# A three-helix minibinder on an AraC/XylS-type domain

## The surface to be covered

The target was the HTH araC/xylS-type domain-containing protein from Leptospira stimsonii; domains of this family typically bind DNA. The binder covered a surface with two characters. One side, built from target helices, was greasy: Ile11, Tyr14, Phe15, Ile18 and Phe25. The other was rich in acid: Glu76, Asp79, Glu80, Glu81 and Asp86, with Glu140 further along.

Structures and binding outcomes here were all computed by a prediction model; nothing was measured in an assay.

Target sequence: MISVRTAPGLIIIYFYIIEYNFPIFLQKEITENFTELEPGEYSDKTHLTGNSRNLLEGVNLDKIEENVNQFLTNREYLDEEIRLPDFSAYIGLSTHQASYYLNHYRKLSFSDFLNYHRLEEAKQLILSKKNLNLLEIAFECGFNSPSSFRRACLKFAEKTPKELRNQLIQEEPTLQKLELQTQS

The binder was a 72-residue minibinder of three helices. Helix 1 set Leu6, Phe13 and Phe16 against the greasy side and Lys15 and Arg19 against the acids. Helix 2 carried a row of basic residues, and Ile59 of helix 3 packed on the target's Ile11 and Tyr14.

Starting design, the first current lead: MSLKELVNKQYKFFKFLVRYVSEKAPGNPKIRRFLMPIKRIVREYRRKDDEEELLIVLIIATIIVAALLQAL

Predicted structure:
């Protein structure tokens, strides 16, 4: 437990520094970051080099798979601002190598790889946190917009978010009963 | 200012600072790997229902990220 008396002095100094700098930084970054690129999606349409090359030649695939499994175990896909360079750095590849890995070994784009796992988390939250509406669930799982959540539901579950929630809630007693039977 | 409002302001500043550091060194994989556990810890504490604990975590995380920015 941190003492309440020692925290106020540090907090005051900290907020003084933040308020002095925060409006200037935020205002500048908003103006400079207005681009036409969509978050969470990477499109590389300029590298049409002909025959497929194995960009992973000389790479230890066992280590890459271990790093990908760690990425999934740590649920890093819940980060709404994660981009392909973050993923590539995490697993120890260049961005081109990481994209090649996902397309050839996982059969998914980076955006779809994230959204697949985000959707699986959303299904768990629907059942475990029934007080959250679908918009809140989407943002908790790293979706940046209701439309990206809807697209993932349609693509991976073939249902709208409302249909998916209704199905999961209707099936919950059956799923829990089946889980208990298989554990015993 | 309420504790909840203070937490929200601190969280928004933390996110801004992390994004700024990430964009300042876009080709540096060590910086990206260093930031990811910090973001994960903040995310885990945000799911808890303890705003005092979250505020402390956010301040510490922000200081660490700010120190990284100074090293760049």
């Amino acid at each position: 437990m941190i003492s309440v008396r020692t925290a106020p002095g540090l907090i005051i100094i900290y907020f003084y520094i933040i308020e002095y700098n925060f409006p200037i930084f935020l205002q500048k970054e908003i103006t400079e970051n207005f681009t036409e690129l969509e978050p969470g999606e990477y499109s590389d349409k300029t590298h049409l080099t002909g025959n497929s090359r194995n960009l992973l030649e000389g790479v230890n695939l066992d280590k890459i798979e271990e790093n990908v499994n760690q990425f999934l175990t740590n649920r890093e896909y819940l980060d709404e601002e994660i981009r392909l360079p973050d993923f590539s750095a995490y697993i120890g590849l260049s961005t081109h190598q990481a994209s090649y890995y996902l397309n050839h070994y996982r059969k998914l784009s980076f955006s779809d790889f994230l959204n697949y796992h985000r959707l699986e988390e959303a299904k768990q939250l629907i059942l475990s946190k029934k007080n959250l509406n679908l918009l809140e669930i989407a943002f908790e799982c790293g979706f940046n917009s209701p439309s990206s959540f809807r697209r993932a539901c349609l693509k991976f579950a073939e249902k709208t978010p409302k249909e998916l929630r209704n199905q999961l809630i209707q099936e919950e007693p059956t799923l829990q009963k089946l889980e208990l039977q298989t554990q015993s | 200012m309420s504790l909840k409002e203070l937490v929200n302001k601190q969280y928004k500043f933390f996110k801004f600072l992390v994004r700024y550091v990430s964009e300042k060194a876009p080709g540096n994989p060590k910086i990206r790997r260093f930031l990811m556990p910090i973001k994960r810890i903040v995310r885990e504490y945000r799911r808890k229902d303890d705003e005092e604990e979250l505020l402390i975590v956010l301040i510490i995380a922000t200081i660490i990220v700010a120190a990284l920015l100074q090293a760049l």

## Along helices 1 and 2

Step 1 combined Gln10Leu + Arg43Tyr. The pair is predicted to diminish binding strongly, so the lead stayed. Arg43, on helix 2, had bridged the target's Glu76, hydrogen-bonded to the backbone of Arg75 and packed on Leu78; Gln10 made only slight contact. Tyrosine cannot replace arginine's positive charge, a likely part of the loss, though the model gave no reliable pose for the variant.

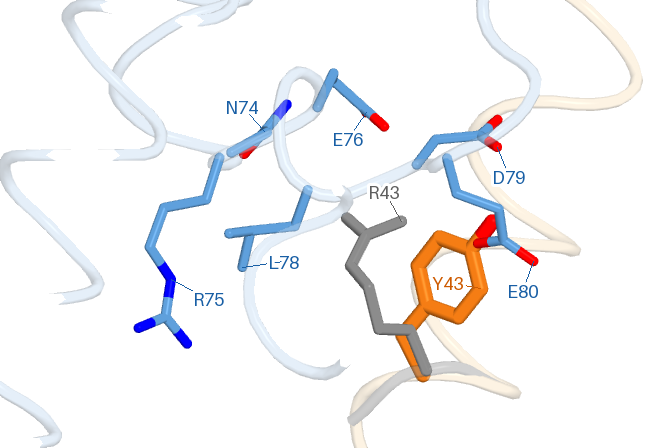
Arg43Tyr laid onto the earlier design's pose, with the old side chain gray, the new one orange and the target's Asn74, Arg75, Glu76, Leu78, Asp79 and Glu80 blue. Here and below, any dashes link polar atoms that lie close in one sampled model; the description keeps to bonds found in a majority of the models.

Step 2 combined Leu6Gln + Lys15Leu, both on helix 1. It is computed to be unfavorable, and the lead stayed. Leu6 had packed on the target's Phe15 and Lys15 had bridged Glu80; neither replacement held a steady contact. The swap put a polar group by the greasy patch and a greasy one by the acids, which probably suited neither. The pose also shifted.

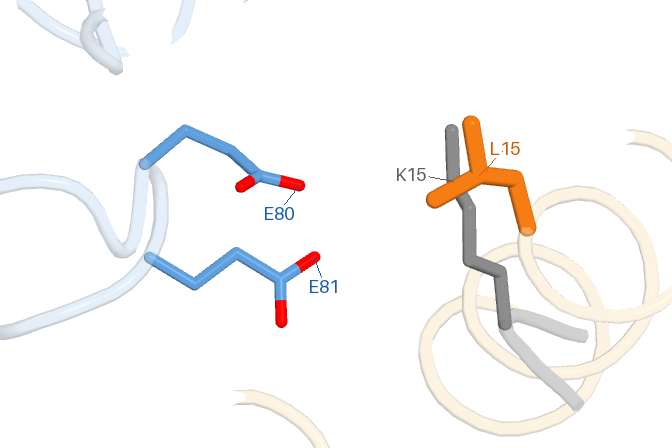
Lys15Leu, with the target's Glu80 and Glu81.

Step 3 combined Leu6Asp + Arg32Tyr. By the model, this variant is less likely to bind than the current lead, which was kept. Arg32, near the start of helix 2, had bridged the target's Asp86 and packed on Pro85 and Ala89. A charged Asp6 facing Phe15 and the lost positive charge at 32 may both have hurt, but the variant's contacts could not be read with confidence.

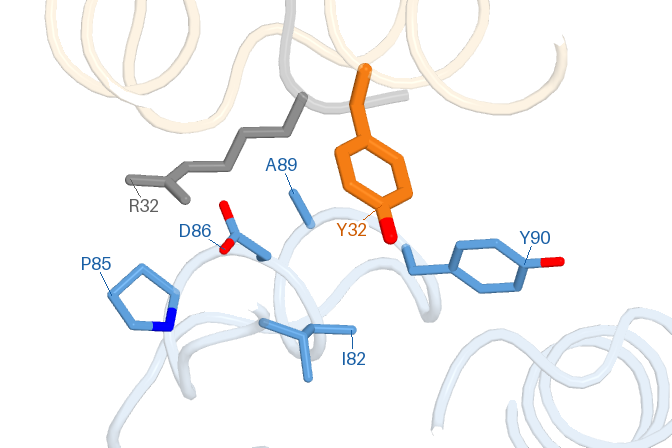
Arg32Tyr, with the target's Ile82, Pro85, Asp86, Ala89 and Tyr90.

Step 4 combined Phe13Glu + Arg40Ser. It is far inferior by the score, and the lead stayed. Phe13 had packed on the target's Ile18 and Phe22, while Arg40 had bridged Glu76 and packed on Asn74. A negative charge is a poor match for a greasy pocket, and serine cannot form a salt bridge; the two effects cannot be separated here.

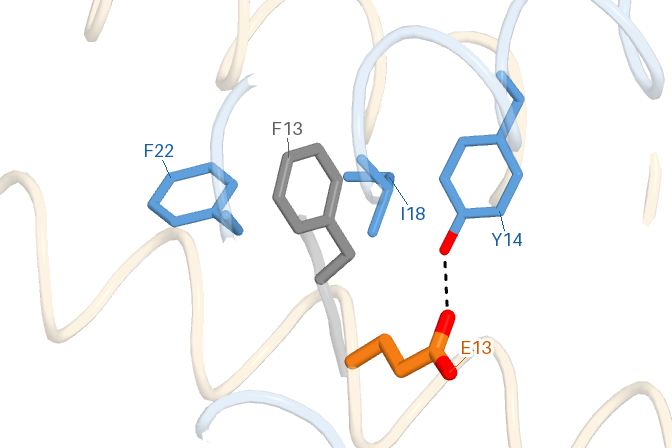
Phe13Glu, with the target's Tyr14, Ile18 and Phe22.

Step 5 combined Lys39Ser + Arg47Lys, both on helix 2. The variant is expected to be a much weaker binder, so nothing was carried forward. Lys39 had bridged the target's Asp79. Arg47 had bridged Glu121 and Glu140 and hydrogen-bonded to the backbone of Glu140, despite lying close to the like-charged Arg75. Losing the charge at 39 is a plausible cost; Lys47 kept its charge, so its share is unclear.

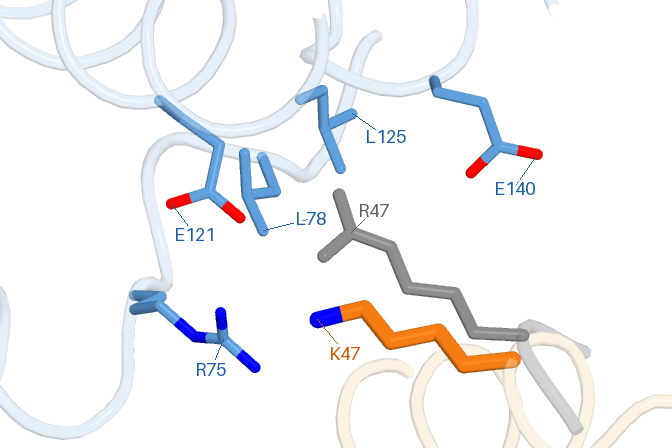
Arg47Lys laid onto the earlier design's pose, with the target's Arg75, Leu78, Glu121, Leu125 and Glu140.

## The end of helix 1 and back along the helices

Step 6 combined Glu23Asp + Gly27Asn. It is predicted to boost binding, and both mutations entered the current lead. Glu23, at the end of helix 1, had sat near the target's Glu29, a like charge. The shorter Asp23 instead bridged Arg83, which may explain the gain. Residue 27, in the loop, touched nothing on the target before or after.

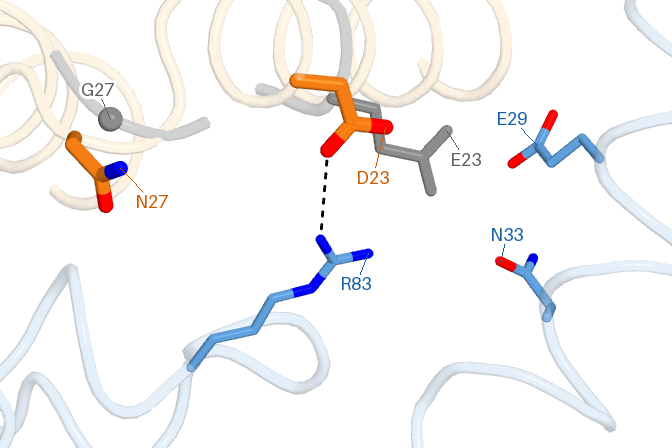
Glu23Asp and Gly27Asn, with the target's Glu29, Asn33 and Arg83.

Step 7 combined Met1Tyr + Lys9Arg + Arg32Asn. It is computed to be unfavorable, and the lead stayed. Asn32 still packed on and hydrogen-bonded to the target's Asp86, but the salt bridge and the packing on Pro85 and Ala89 were gone. Residue 1 made no steady contact either way, and Arg9 lost a faint touch on Glu19. The uncharged Asn32 is a reasonable suspect, though the whole pose moved.

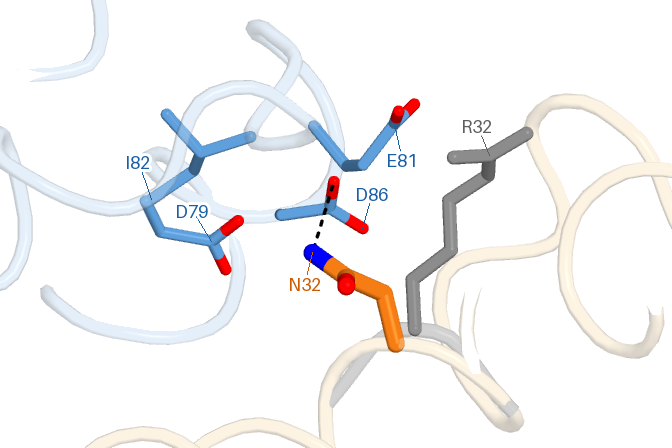
Arg32Asn, with the old binder laid onto the new pose and the target's Asp79, Glu81, Ile82 and Asp86.

Step 8 combined Leu6Met + Lys9Ala + Arg43Lys. This set is far less likely to bind, by the model, and was dropped. Lys43 kept the positive charge and Met6 stayed greasy, so neither charge nor polarity explains the size of the fall. With no trustworthy pose, the cause remained open.

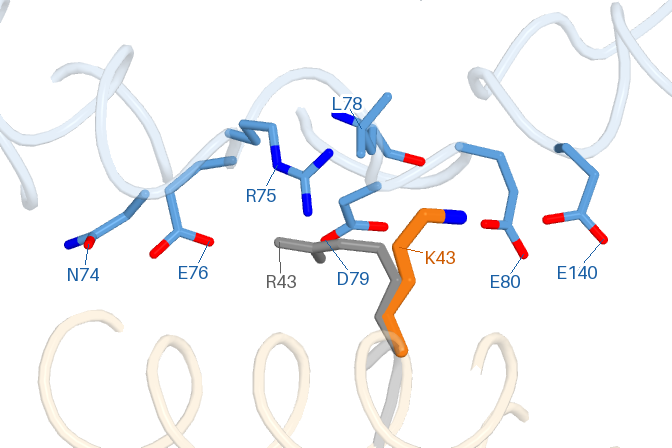
Arg43Lys laid onto the earlier design's pose, with the target's Asn74, Arg75, Glu76, Leu78, Asp79, Glu80 and Glu140.

Step 9 combined Lys12Arg + Phe13Tyr + Arg47Val. It is predicted to diminish binding severely, and the lead stayed. Lys12 had packed on the target's Glu29, Phe13 on Ile18 and Phe25. Tyr13 adds a polar hydroxyl to a greasy site, and Val47 cannot bridge Glu121 or Glu140. Either could have contributed; the model settled on no firm placement.

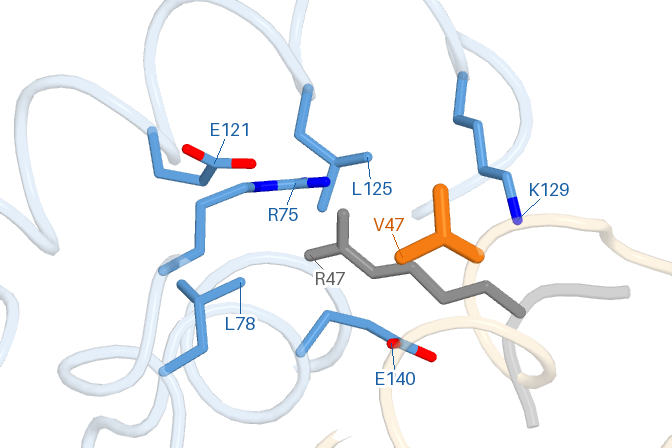
Arg47Val, with the target's Arg75, Leu78, Glu121, Leu125, Lys129 and Glu140.

Step 10 combined Lys9Gln + Tyr11Arg + Arg33Lys. Binding is predicted to be essentially unchanged, and the existing lead was retained. Arg11 gained a salt bridge with the target's Glu80, while Lys33 kept its packing on Ala89 but lost a hydrogen bond to that residue's backbone. Gains and losses may have roughly cancelled.

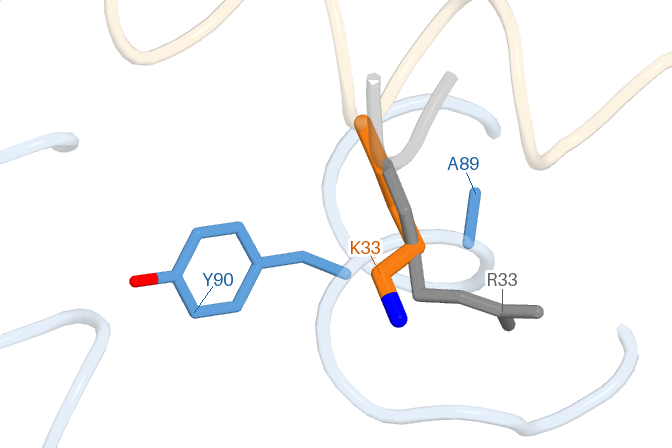
Arg33Lys, with the target's Ala89 and Tyr90.

## The charged face of both helices

Step 11 combined Gln10His + Lys15Tyr + Arg43Tyr. The variant is far inferior by the score, so the lead stayed. In the lead, Gln10 packed on the target's Phe15, Lys15 bridged Glu80 and Arg43 bridged Glu76. Two positive charges facing acids were removed together, a likely handicap, but no dependable pose showed what replaced them.

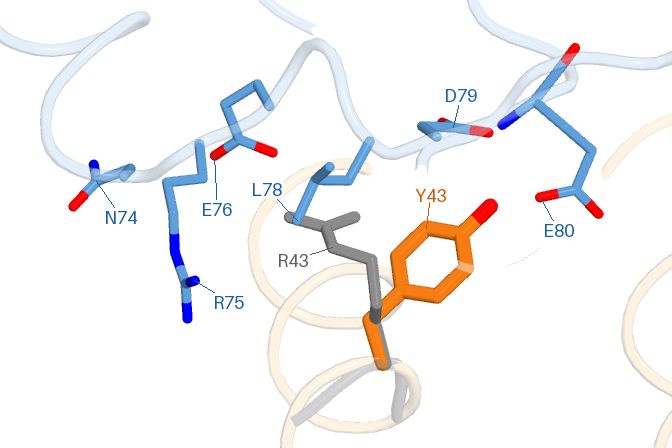
Arg43Tyr laid onto the earlier design's pose, with the target's Asn74, Arg75, Glu76, Leu78, Asp79 and Glu80.

Step 12 combined Lys12Gln + Lys39Met. It is expected to be a weaker binder, and the lead was kept. Gln12 lost the packing on the target's Glu29. Met39 still packed on Asp79 but could not bridge it, a probable weakness. The pose shifted, and Arg32 exchanged its salt bridge with Asp86 for one with Asp79.

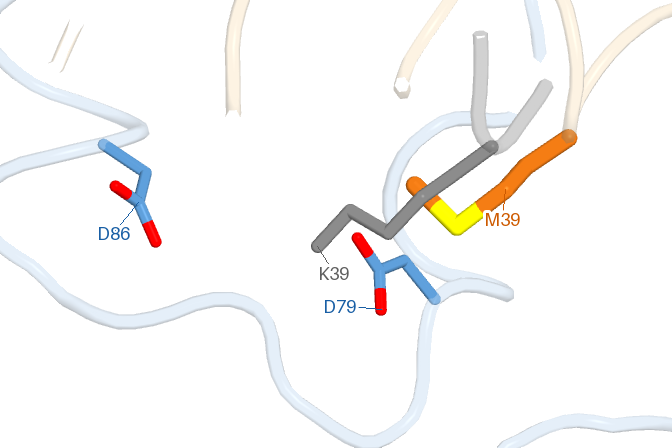
Lys39Met, with the target's Asp79 and Asp86.

Step 13 combined Tyr11Phe + Lys12Gln + Arg40Leu. The set is computed to be highly unfavorable, and none of it was kept. Tyr11 had only grazed the target's Glu80, whereas Arg40 had bridged Glu76. Leucine cannot make that bridge, so its loss is a fair suspicion, but the new contacts were too uncertain to confirm it.

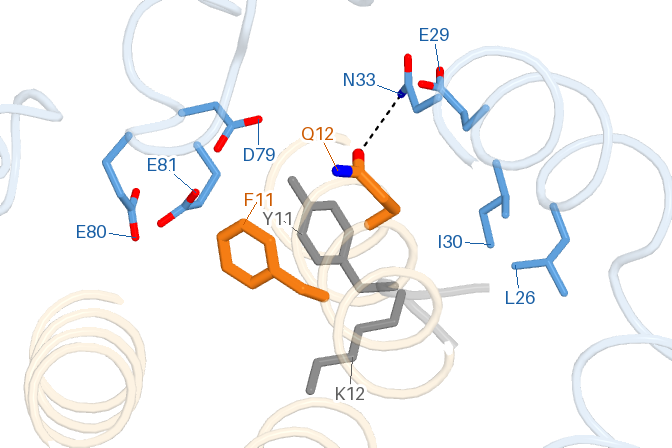
Lys12Gln and Tyr11Phe, with the target's Leu26, Glu29, Ile30, Asn33, Asp79, Glu80 and Glu81.

Step 14 combined Arg19Asn + Arg32Met. It is predicted to diminish binding greatly, and the lead stayed. Arg19 had bridged the target's Glu32 and Glu81, and Arg32 had bridged Asp86. Both replacements are uncharged, which probably cost attraction to these acids; which one mattered more could not be told from this step.

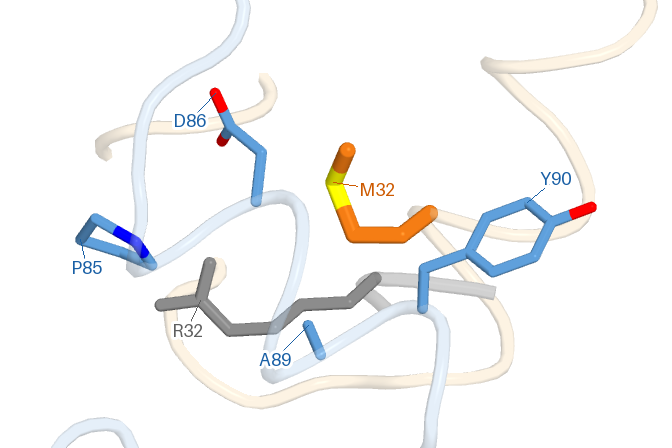
Arg32Met, with the target's Pro85, Asp86, Ala89 and Tyr90.

Step 15 combined Arg19Leu + Leu55Ile. By the model, the variant is much less likely to bind, and the lead was unchanged. Leu19 made no steady contact in place of the salt bridges with Glu32 and Glu81. Residue 55, on helix 3, had no steady contact before or after. The lost charge at 19 is the likelier cause, although the pose shifted too.

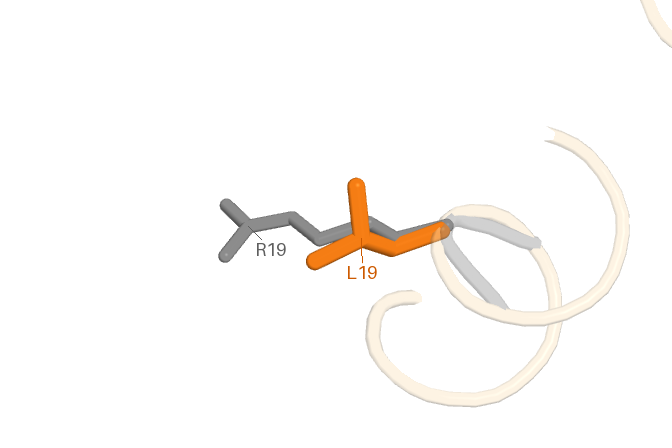
Arg19Leu, with the old binder laid onto the new pose and no target residue close enough to be drawn.

## The loop and the start of helix 2

Step 16 combined Pro26Leu + Arg32Met + Pro37Ala. It is expected to be a stronger binder, and all three mutations joined the current lead. Leu26, in the loop, newly packed on the target's Pro85. Met32 gave up the bridge to Asp86 but packed on Asp86, Ala89 and Tyr90; Ala37 touched Glu76 only lightly. Added greasy contact may account for the gain, shared among three mutations and a shifted pose.

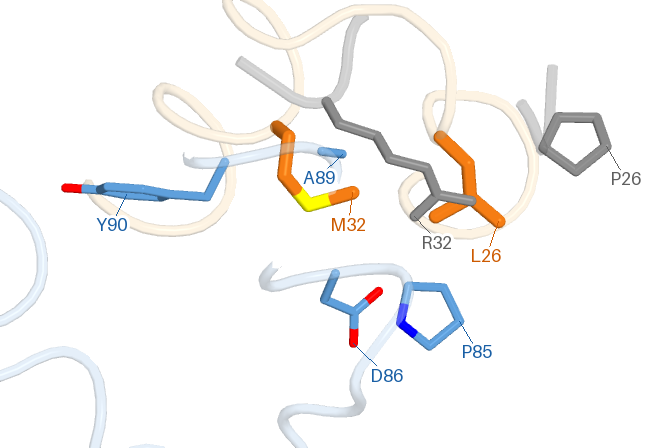
Arg32Met and Pro26Leu, with the target's Pro85, Asp86, Ala89 and Tyr90.

Step 17 combined Met36Phe + Ala71Gln. It is superior by the score, and both mutations were carried into the lead. Met36, on helix 2, had packed on the target's Glu76, Ile82 and Tyr90. Phe36 kept those contacts and added Asp86, so its larger aromatic side chain plausibly helped. Residue 71, on helix 3, touched nothing on the target in either form.

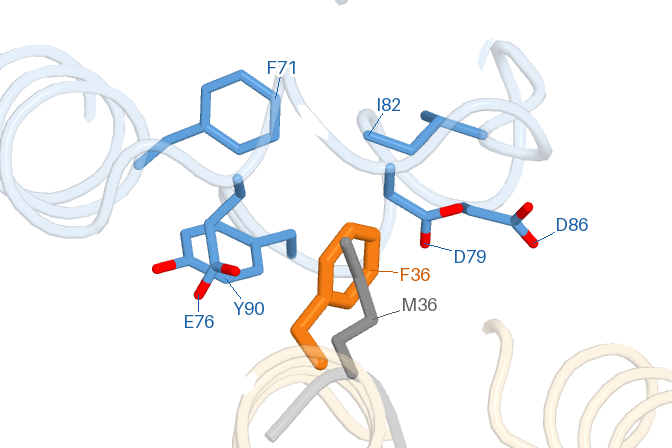
Met36Phe, with the target's Phe71, Glu76, Asp79, Ile82, Asp86 and Tyr90.

This last lead was the best design overall, carrying Glu23Asp, Pro26Leu, Gly27Asn, Arg32Met, Met36Phe, Pro37Ala and Ala71Gln. It is predicted to bind far better than the starting design.

Final design: MSLKELVNKQYKFFKFLVRYVSDKALNNPKIMRFLFAIKRIVREYRRKDDEEELLIVLIIATIIVAALLQQL

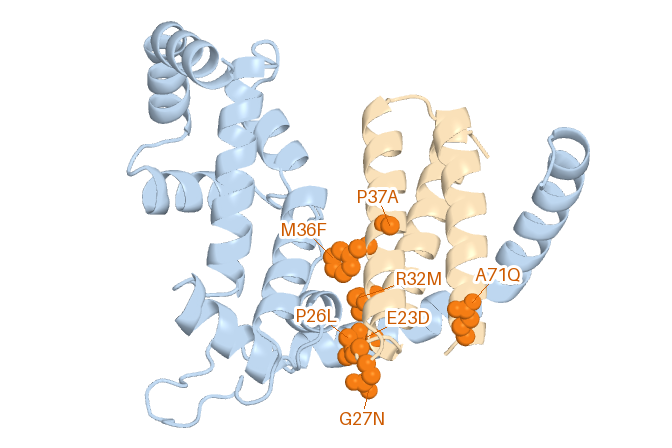
The whole final complex, with the target pale blue, the binder pale orange and the side chains that differ from the start shown as orange spheres.

## What this target wants from a binder

The predictions favor greasy side chains on helix 1 facing the target's Phe15, Ile18 and Phe25. Phe13 is best left aromatic and free of polar groups, and Leu6 left greasy: glutamate or tyrosine at 13, and glutamine or aspartate at 6, all came in losing sets.

They also favor positive charge against the acids. Every set that changed Lys15, Arg19, Lys39, Arg40, Arg43 or Arg47 lost. Uncharged replacements are the ones to avoid, but even lysine at 43 and 47 appeared in losing sets, so arginine looks the safer choice there. Since each change had company, no single position is proven essential.

Position 32 is subtler. Tyrosine and asparagine came in losing sets, while methionine lost beside Arg19Asn and won beside Pro26Leu + Pro37Ala. A greasy residue there seems acceptable in the right setting, with Arg19 intact.

Near the target's Pro85 and Tyr90, the predictions favor leucine at 26 and phenylalanine at 36. At 23, the shorter aspartate, able to pair with the target's Arg83, is favored over glutamate. Positions 9, 11 and 33 look more forgiving, since changing all three together left predicted binding about level.